The target was the phosphohistidine phosphatase SixA: MRLYLMQHGKAKPKEVDPERNLSEEGVKEVERVAAFLEKAGIRVERIYHSGKRRAEQTAEIVAKHLGVEAKMAEGLDPLADIGIWAERLEKLDEDVMLVGHLPHLSRLANYLLSGNPDLDAVAFTFGGVVCLEREERKWRLLWAVRPEIVV

The starting design was a 91-residue minibinder: MKEYELLKEMLIKLLRMAGLTDEELERKYIKLFDKSIEDGDEEAYKEIERMLEELKRMSGPQQRDQIEDIEEEFEKLMKENKKERKKKRKR

Computed backbone of the complex, before any changes:
């Protein structure tokens, strides 16, 4: 199975927008990454997000491009217990995308790859996507893409 | 791990990334954080807020995003603890 971990796009500062919606730059970057994923033929069964506006907006842009549904799920907040999704992912055989926040995404990725959530080996960026694959109970990093390297 | 324990670890990481590696400073902010959450000390809370604002001015976009997340969660915890203290006084 493949897991796609996406950090939400750039958001407006809280003092400009208390809801912290995506900035214009954030929307454009997420649109570029979503279009790239669509052109590359990436398929997921579902996209989950934290419910925070910036994550929801990011998930909805990607969902539109990939032709799937985005849903809010527990355990994707910035400080969520990584065990929630680590346990769910052990039981999933379908490909999914999680749209969330740091440090949760980084801690989850490093935990799956190494057993150490604090390894700090996988760098995320706004609108970036990290692809992990589980094969025979072992997780591997397949690729990472960032807005600045896709056209 | 308790949610506020992770917040303290992130705060210390952010201080260190900003070059503020003074052990005494770290201990000071840990005490203020505990006073804010456990005792509902509003002056300690305001001092943490001022420090977070200073860290944002010193930080790049990723660190600013995380600091704003910390601010949101910290405010939430302060409100929840305030409600619990009011319930106990109404016996």
């Amino acid at each position: 199975m493949r897991l796609y971990l996406m950090q939400h796009g750039k958001a407006k500062p809280k003092e400009v927008d208390p809801e912290r919606n995506l900035s214009e730059e954030g929307v454009k970057e997420v649109e570029r990454v979503a279009a790239f994923l669509e052109k590359a033929g990436i398929r997921v069964e579902r996209i989950y997000h934290s419910g925070k506006r910036r994550a929801e907006q990011t998930a909805e842009i990607v969902a539109k491009h990939l032709g799937v549904e985005a849903k809010m799920a527990e355990g994707l907040d910035p400080l969520a217990d990584i065990g929630i999704w680590a346990e769910r992912l052990e039981k999933l055989d379908e490909d999914v995308m999680l749209v969330g926040h740091l440090p949760h995404l980084s801690r989850l990725a490093n935990y799956l790859l190494s057993g150490n959530p604090d390894l700090d080996a996988v760098a995320f960026t706004f609108g970036g996507v990290v692809c992990l694959e589980r094969e025979e109970r072992k997780w591997r990093l397949l690729w990472a893409v960032r807005p600045e390297i896709v056209v | 791990m308790k949610e506020y324990e992770l917040l303290k670890e992130m705060l210390i990481k952010l201080l260190r990334m900003a070059g503020l590696t003074d052990e005494e400073l770290e201990r000071k902010y840990i005490k203020l954080f505990d006073k804010s959450i456990e005792d509902g000390d509003e002056e300690a809370y305001k001092e943490i807020e001022r420090m977070l604002e200073e860290l944002k001015r010193m930080s790049g976009p990723q660190q600013r995003d995380q600091i704003e997340d910390i601010e949101e969660e910290f405010e939430k915890l302060m409100k929840e603890n305030k409600k619990e203290r009011k319930k106990k006084r109404k016996r």

The site lay mostly in target loops, combining a basic patch (Lys14, Arg20, Lys52, Arg54) with nonpolar surfaces (Pro78, Leu79, Leu102, Pro103, Phe126). Binder helix 4 made most of the initial contacts, while helix 1 rested against target Leu79 and Pro103. Structures and outcomes were computed rather than measured, with each effect obtained by comparing predicted interfaces.

Each round edited the parent sequence, meaning the best design up to that point, and was compared with it. Residues below belong to the binder unless assigned to the target.

## Round 1

D69E and E73R together came out far behind in the prediction. Asp69 had formed salt bridges with target Arg20 and Arg54, and Glu73 had rested on target Leu79. The variant could not be placed reliably, so its contacts were unknown. A longer acid may have fitted poorly, or the basic patch may have repelled the added arginine.

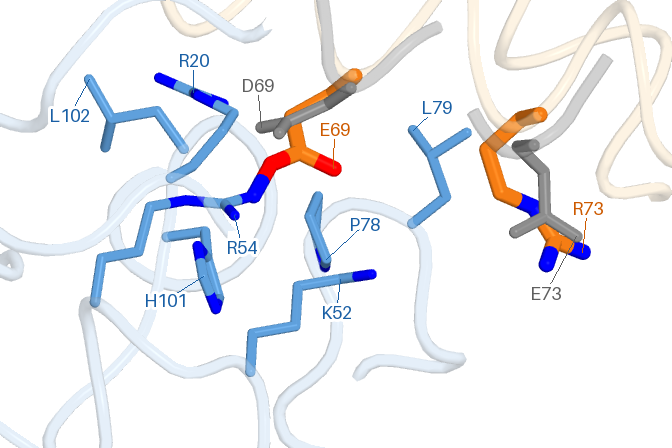
D69E and E73R near target Arg20, Arg54 and Leu79, with old side chains gray, new ones orange and target residues blue. Each close-up shows one of several predicted models, with close polar atoms joined by dashes; some don't hold up in repeat predictions, and the text doesn't count them.

## Round 2

With P61F, Q62D, D65N and D69N, predicted affinity fell. Phe61 gained packing against target Lys10 and Phe126, but Asp62 lacked the hydrogen bond to target Gln7. Both asparagines traded salt bridges for hydrogen bonds, Asn65 with target Arg20 and Asn69 with target Arg20 and Arg54. Removing two charges beside these arginines was a plausible cost, although neither edit was isolated.

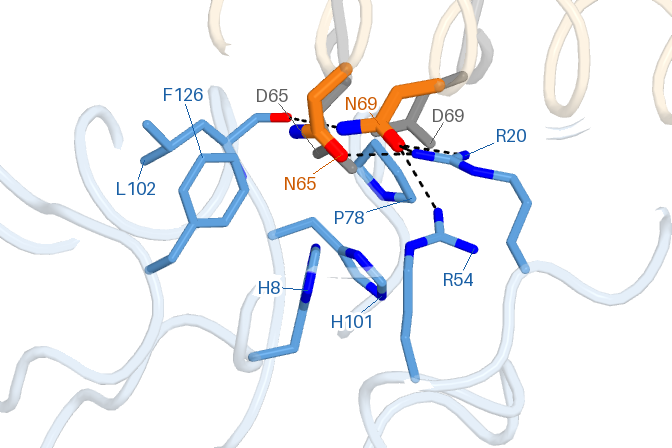
D69N and D65N beside target His8, Arg20 and Arg54.

## Round 3

L7I, Q66G and E72Y were computed to be highly unfavorable, and no dependable binding arrangement emerged. Previously, Leu7 had contacted target Leu79, Gln66 had lain against target Leu102, and Glu72 had paired with target Arg20 and Lys52. Tyrosine cannot supply that charge, and glycine tends to destabilize helices, so either could have contributed.

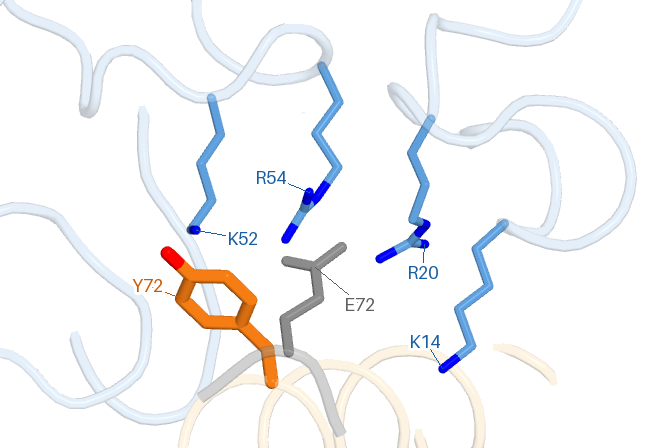
E72Y near target Lys14, Arg20, Lys52 and Arg54.

## Round 4

Predicted affinity rose with L6M, E68D and M78I, and all three entered the parent sequence. Met6 lay against target Arg107, whereas Leu6 had met target Leu79. The shorter Asp68 gave up target Pro13 but kept its hydrogen bond to the target Lys14 backbone and its salt bridge to target Arg20. Ile78 made no lasting contact. Salt bridges from Arg64 to target Glu15 and from Glu72 to target Lys52 were lost, so the contacts did not readily explain the gain.

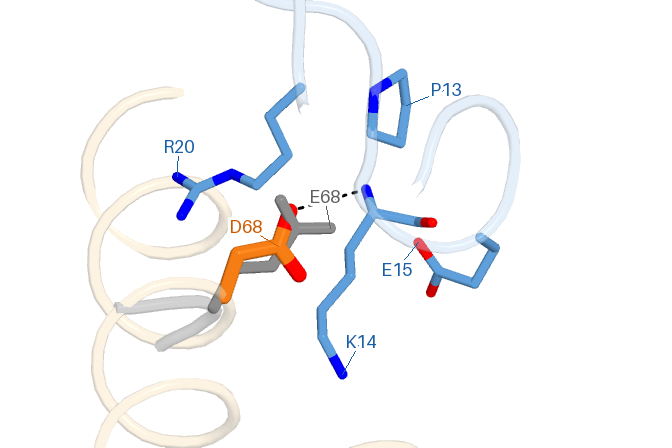
E68D beside target Pro13, Lys14, Glu15 and Arg20.

## Round 5

P61K and Q62K were predicted to be harmful. Gln62 had hydrogen-bonded to target Gln7 and leaned on target Phe126, which Pro61 only grazed. Neither lysine engaged the target steadily, and Asp65 lost its hydrogen bond to target His8. New salt bridges to target Lys52 farther along the helix apparently did not compensate.

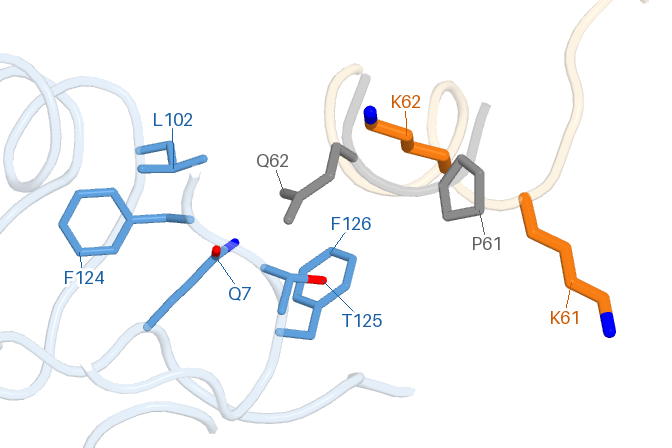
Q62K and P61K near target Gln7, Phe124 and Phe126.

## Round 6

R27Q, P61E, K79R and K88G left computed binding essentially unchanged and were not kept. Glu61 formed a salt bridge with target Lys10 but also approached target Glu25, so attraction and repulsion may have cancelled. The other three positions had no stable contact before or after.

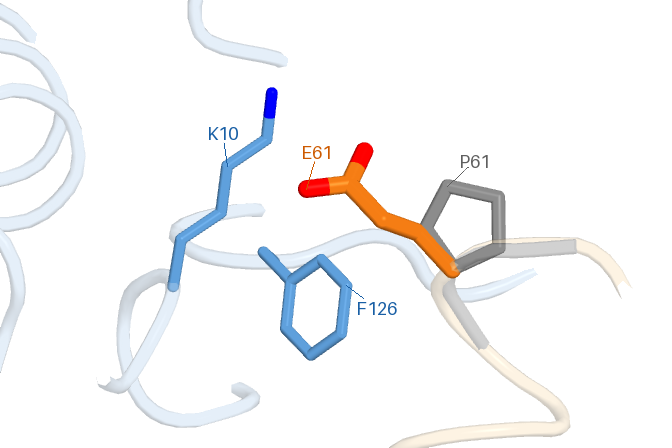
P61E beside target Lys10 and Phe126.

## Round 7

Computed binding went down with K13Q, L20I and R57A. These positions, in helix 1, a loop and helix 3 respectively, held no persistent target contact in either design. Elsewhere, Glu71 lost its salt bridge to target Lys14. The effect may have been indirect, but the contacts left its cause unclear.

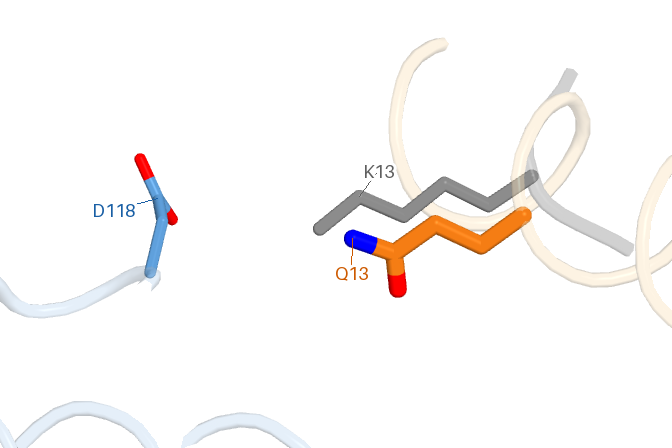
K13Q with target Asp118.

## Round 8

The combination of K13S, E72R and E73L came out behind in the prediction. Arg72 still lay against target Lys14 and hydrogen-bonded to the target Pro18 backbone, but the salt bridge to target Arg20 was gone, as was the one from Glu75 to target Lys14. Ser13 stayed off the interface and Leu73 only brushed target Leu79, making charge reversal at position 72 the likeliest cause.

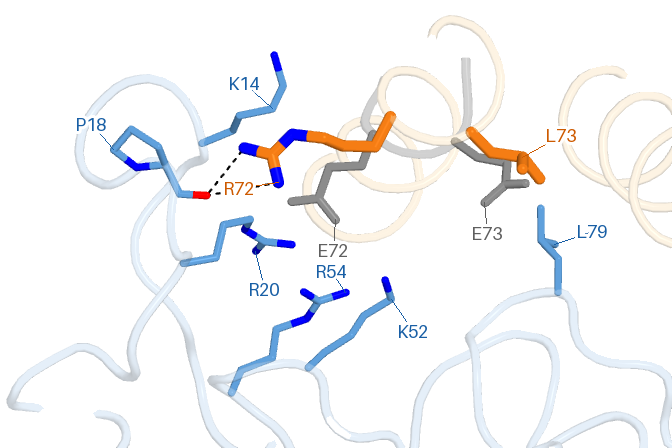
E72R and E73L near target Lys14, Pro18, Arg20 and Leu79.

## Round 9

E3D paired with E72R was computed to be unfavorable. Asp3 lost a marginal contact with target Leu79, and Arg72 again exchanged the salt bridge with target Arg20 for a hydrogen bond to the target Pro18 backbone. The same result alongside different edits strengthened the inference that this basic patch disfavored a positive residue at position 72.

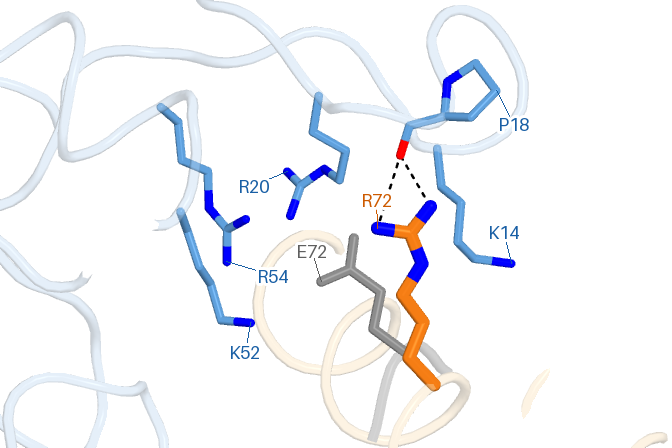
E72R among target Lys14, Pro18, Arg20 and Lys52.

## Round 10

Predicted affinity fell sharply with K56S, Q62L, D65L and E72S. The edits removed side chains that had bonded to the target: Lys56 to its Glu15, Gln62 to its Gln7, Asp65 to its His8 and Arg20, and Glu72 to its Arg20. No trustworthy complex was obtained, probably because so many polar anchors went at once.

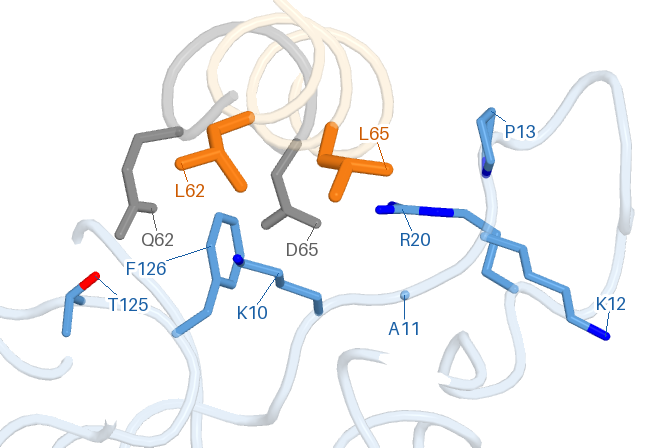
D65L and Q62L near target Arg20, Thr125 and Phe126.

## Round 11

M6Y, Q62F, D69I and E72D were predicted to be very harmful. Tyr6 preserved the contact with target Arg107, but Phe62 lost the hydrogen bond to target Gln7. Ile69 still met target Pro78 yet could not pair with target Arg20 or Arg54, and Asp72 paired with target Lys14 instead of target Arg20. Depriving these arginines of acidic partners was a likely contributor.

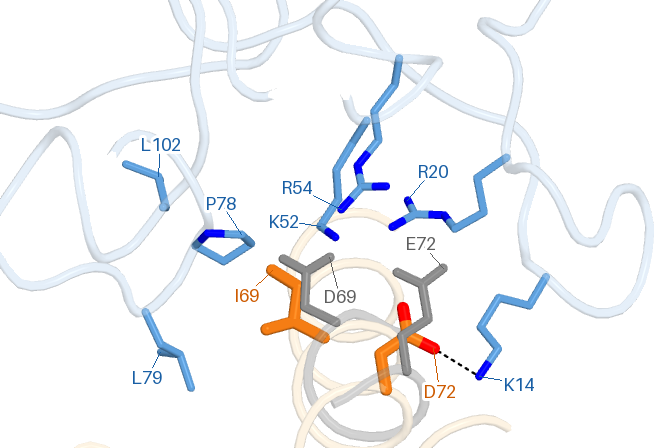
D69I and E72D beside target Lys14, Arg20, Arg54 and Pro78.

## Round 12

With L7R, P61R and D65E, computed binding went down. Arg7 retained little of leucine's packing against target Leu79. Arg61 paired with target Glu25 but sat near the like-charged target Lys10. Glu65 kept the aspartate's contacts and added a salt bridge to target Arg54, suggesting that extra ion pairs did not outweigh lost nonpolar packing or repulsion.

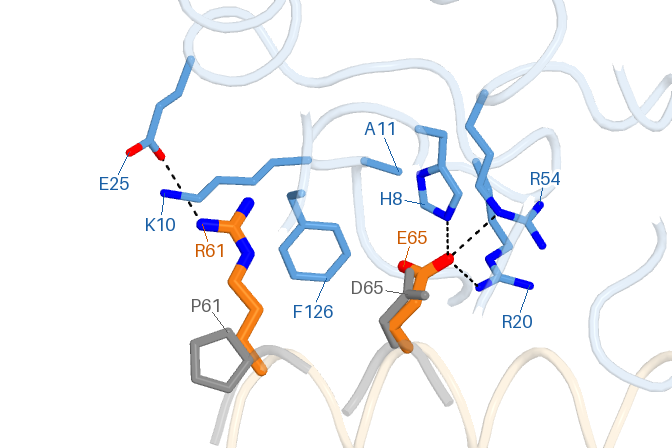
D65E and P61R near target Lys10, Arg20, Glu25 and Arg54.

## Round 13

E9K, L11V, D65N and E73S came out ahead in the prediction and were carried forward. Lys9 gave helix 1 a salt bridge to target Asp118. Asn65 lost the hydrogen bond to target His8 and the ion pair with target Arg20, but still hydrogen-bonded to that arginine and rested on target Phe126. Val11 and Ser73 made little or no contact.

Elsewhere, Lys2 reached target Asp81, Glu3 met target Leu79, and Glu72 regained target Lys52. No single edit could be credited, but D65N also appeared in round 2, so that earlier loss probably depended on its companions.

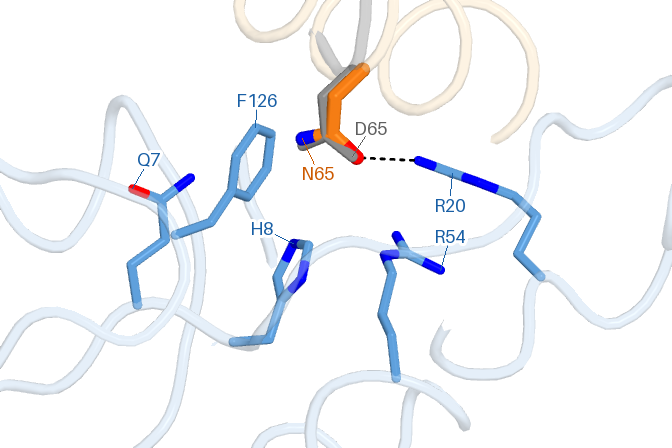
D65N beside target His8, Arg20 and Phe126.

## Round 14

L15M and N81A were computed to be favorable, and both joined the parent sequence. Neither position, in helices 1 and 4, engaged the target before or after. Gln62 gained a hydrogen bond to the target Phe124 backbone, while Asp68 lost its salt bridge to target Arg20 and Lys2 its packing against target Asp81. A small adjustment of the fold was possible, but the contacts offered no direct explanation.

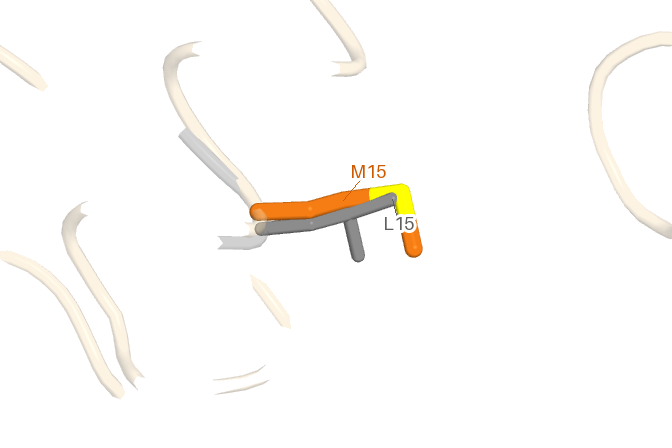
L15M, with no target residue near enough to be drawn.

## Round 15

D34E and E71Y were predicted to be harmless but brought no gain, so the parent sequence stood. Position 34 remained off the interface. Tyr71 lay against target Lys14 in place of a salt bridge, and Glu75 also lost its pairing with that lysine. Aromatic packing may have roughly replaced the electrostatic contribution.

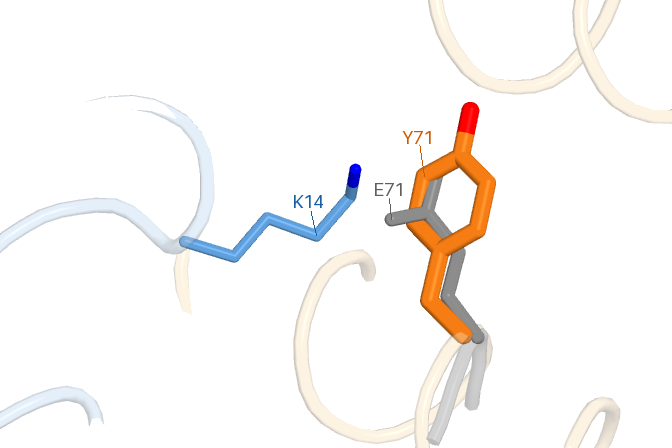
E71Y beside target Lys14.

## Round 16

Computed binding went down steeply with Y4K, N65H and D69S. Lys4 had no consistent contact. His65 added packing against target Ala11 but kept only the backbone hydrogen bond with target Arg20. Ser69 hydrogen-bonded to target Arg20 and Arg54, suggesting, as in round 2, that neutral bonds were a poor substitute for the salt bridges of Asp69.

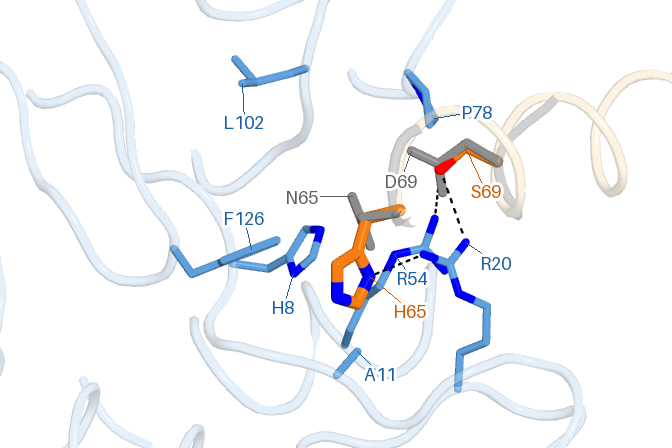
D69S and N65H near target Ala11, Arg20, Arg54 and Phe126.

## Round 17

E54K, R64K, D69T and S73T finished far behind in the prediction. Neither lysine engaged the target, while Thr73 settled against target Leu79. Thr69 replaced the salt bridges to target Arg20 and Arg54 with a hydrogen bond to the latter, and backbone hydrogen bonds involving Gln62 and Asn65 disappeared. Loss of Asp69 was again the most plausible cause.

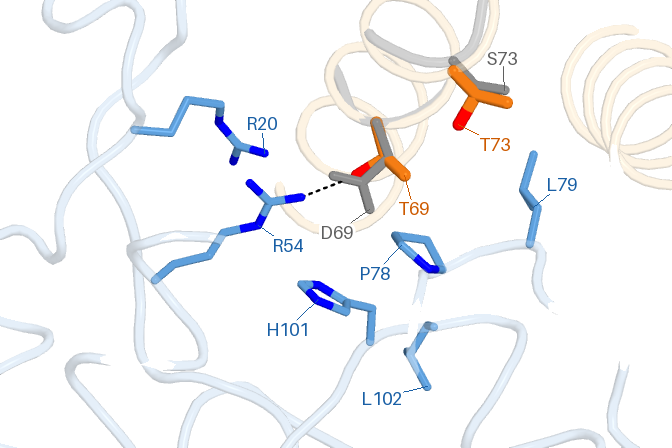
D69T and S73T beside target Arg20, Arg54, Pro78 and Leu79.

## Round 18

After D39G and K76E, predicted affinity fell. Glu76 gained a salt bridge to target Lys52, but Gln62 lost its bond to the target Phe124 backbone and Asp68 its packing against target Lys14. Gly39 lay away from the interface and may have loosened helix 2, although the two edits were not separated.

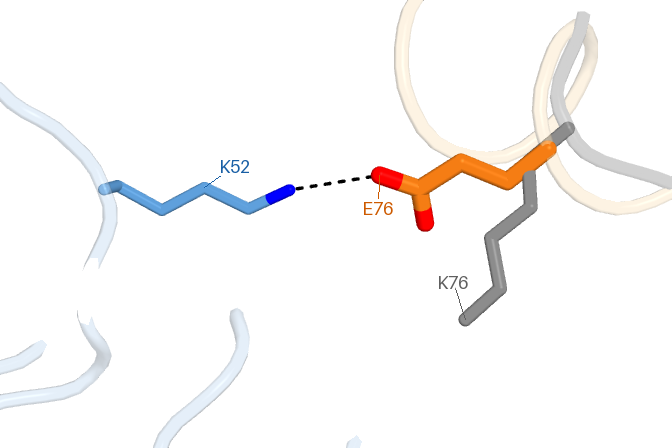
K76E beside target Lys52.

## Final design and target preferences

The best design came from round 14 and was far ahead of the start in the prediction. It carried L6M, E9K, L11V, L15M, D65N, E68D, E73S, M78I and N81A, and its interface was modelled with confidence.

Final sequence: MKEYEMLKKMVIKLMRMAGLTDEELERKYIKLFDKSIEDGDEEAYKEIERMLEELKRMSGPQQRNQIDDIEESFEKLIKEAKKERKKKRKR

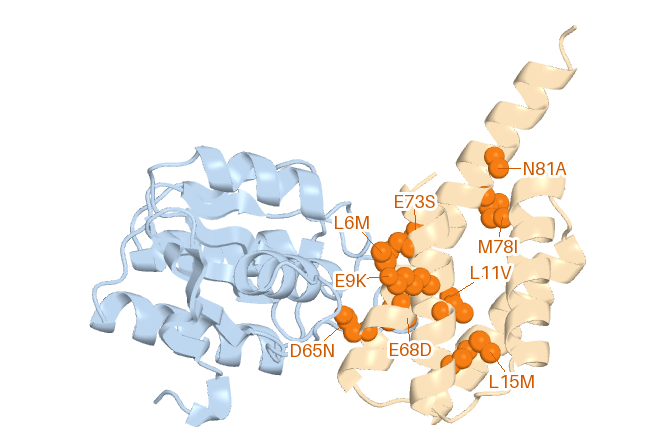
The final complex, with the target pale blue, the binder pale orange and side chains that differ from the start shown as orange spheres.

The predictions favored an acidic face on helix 4 against the target's basic patch. Its core was Asp69, paired with target Arg20 and Arg54, and Glu72, which reached both arginines and target Lys52. Every variant that replaced either fell behind, even with another acid, although other edits always came along. Asp68, Glu71 and Glu75 engaged target Lys14, and position 71 also tolerated tyrosine.

Earlier in that helix, the favored design used neutral amides: Gln62 for target Gln7 and the target Phe124 backbone, Asn65 for target Arg20 and Phe126, and Gln66 against target Leu102. On helix 1, nonpolar Met6, Leu7 and Met10 covered target Leu79 and Pro103, flanked by Lys2 and Lys9 paired with target Asp81 and Asp118.

The predictions argued against neutralizing position 69, reversing the charge at 72, replacing Gln62 and, more tentatively, putting a charge at 7 or glycine within helices. New salt bridges did not reliably help when established contacts were lost with them.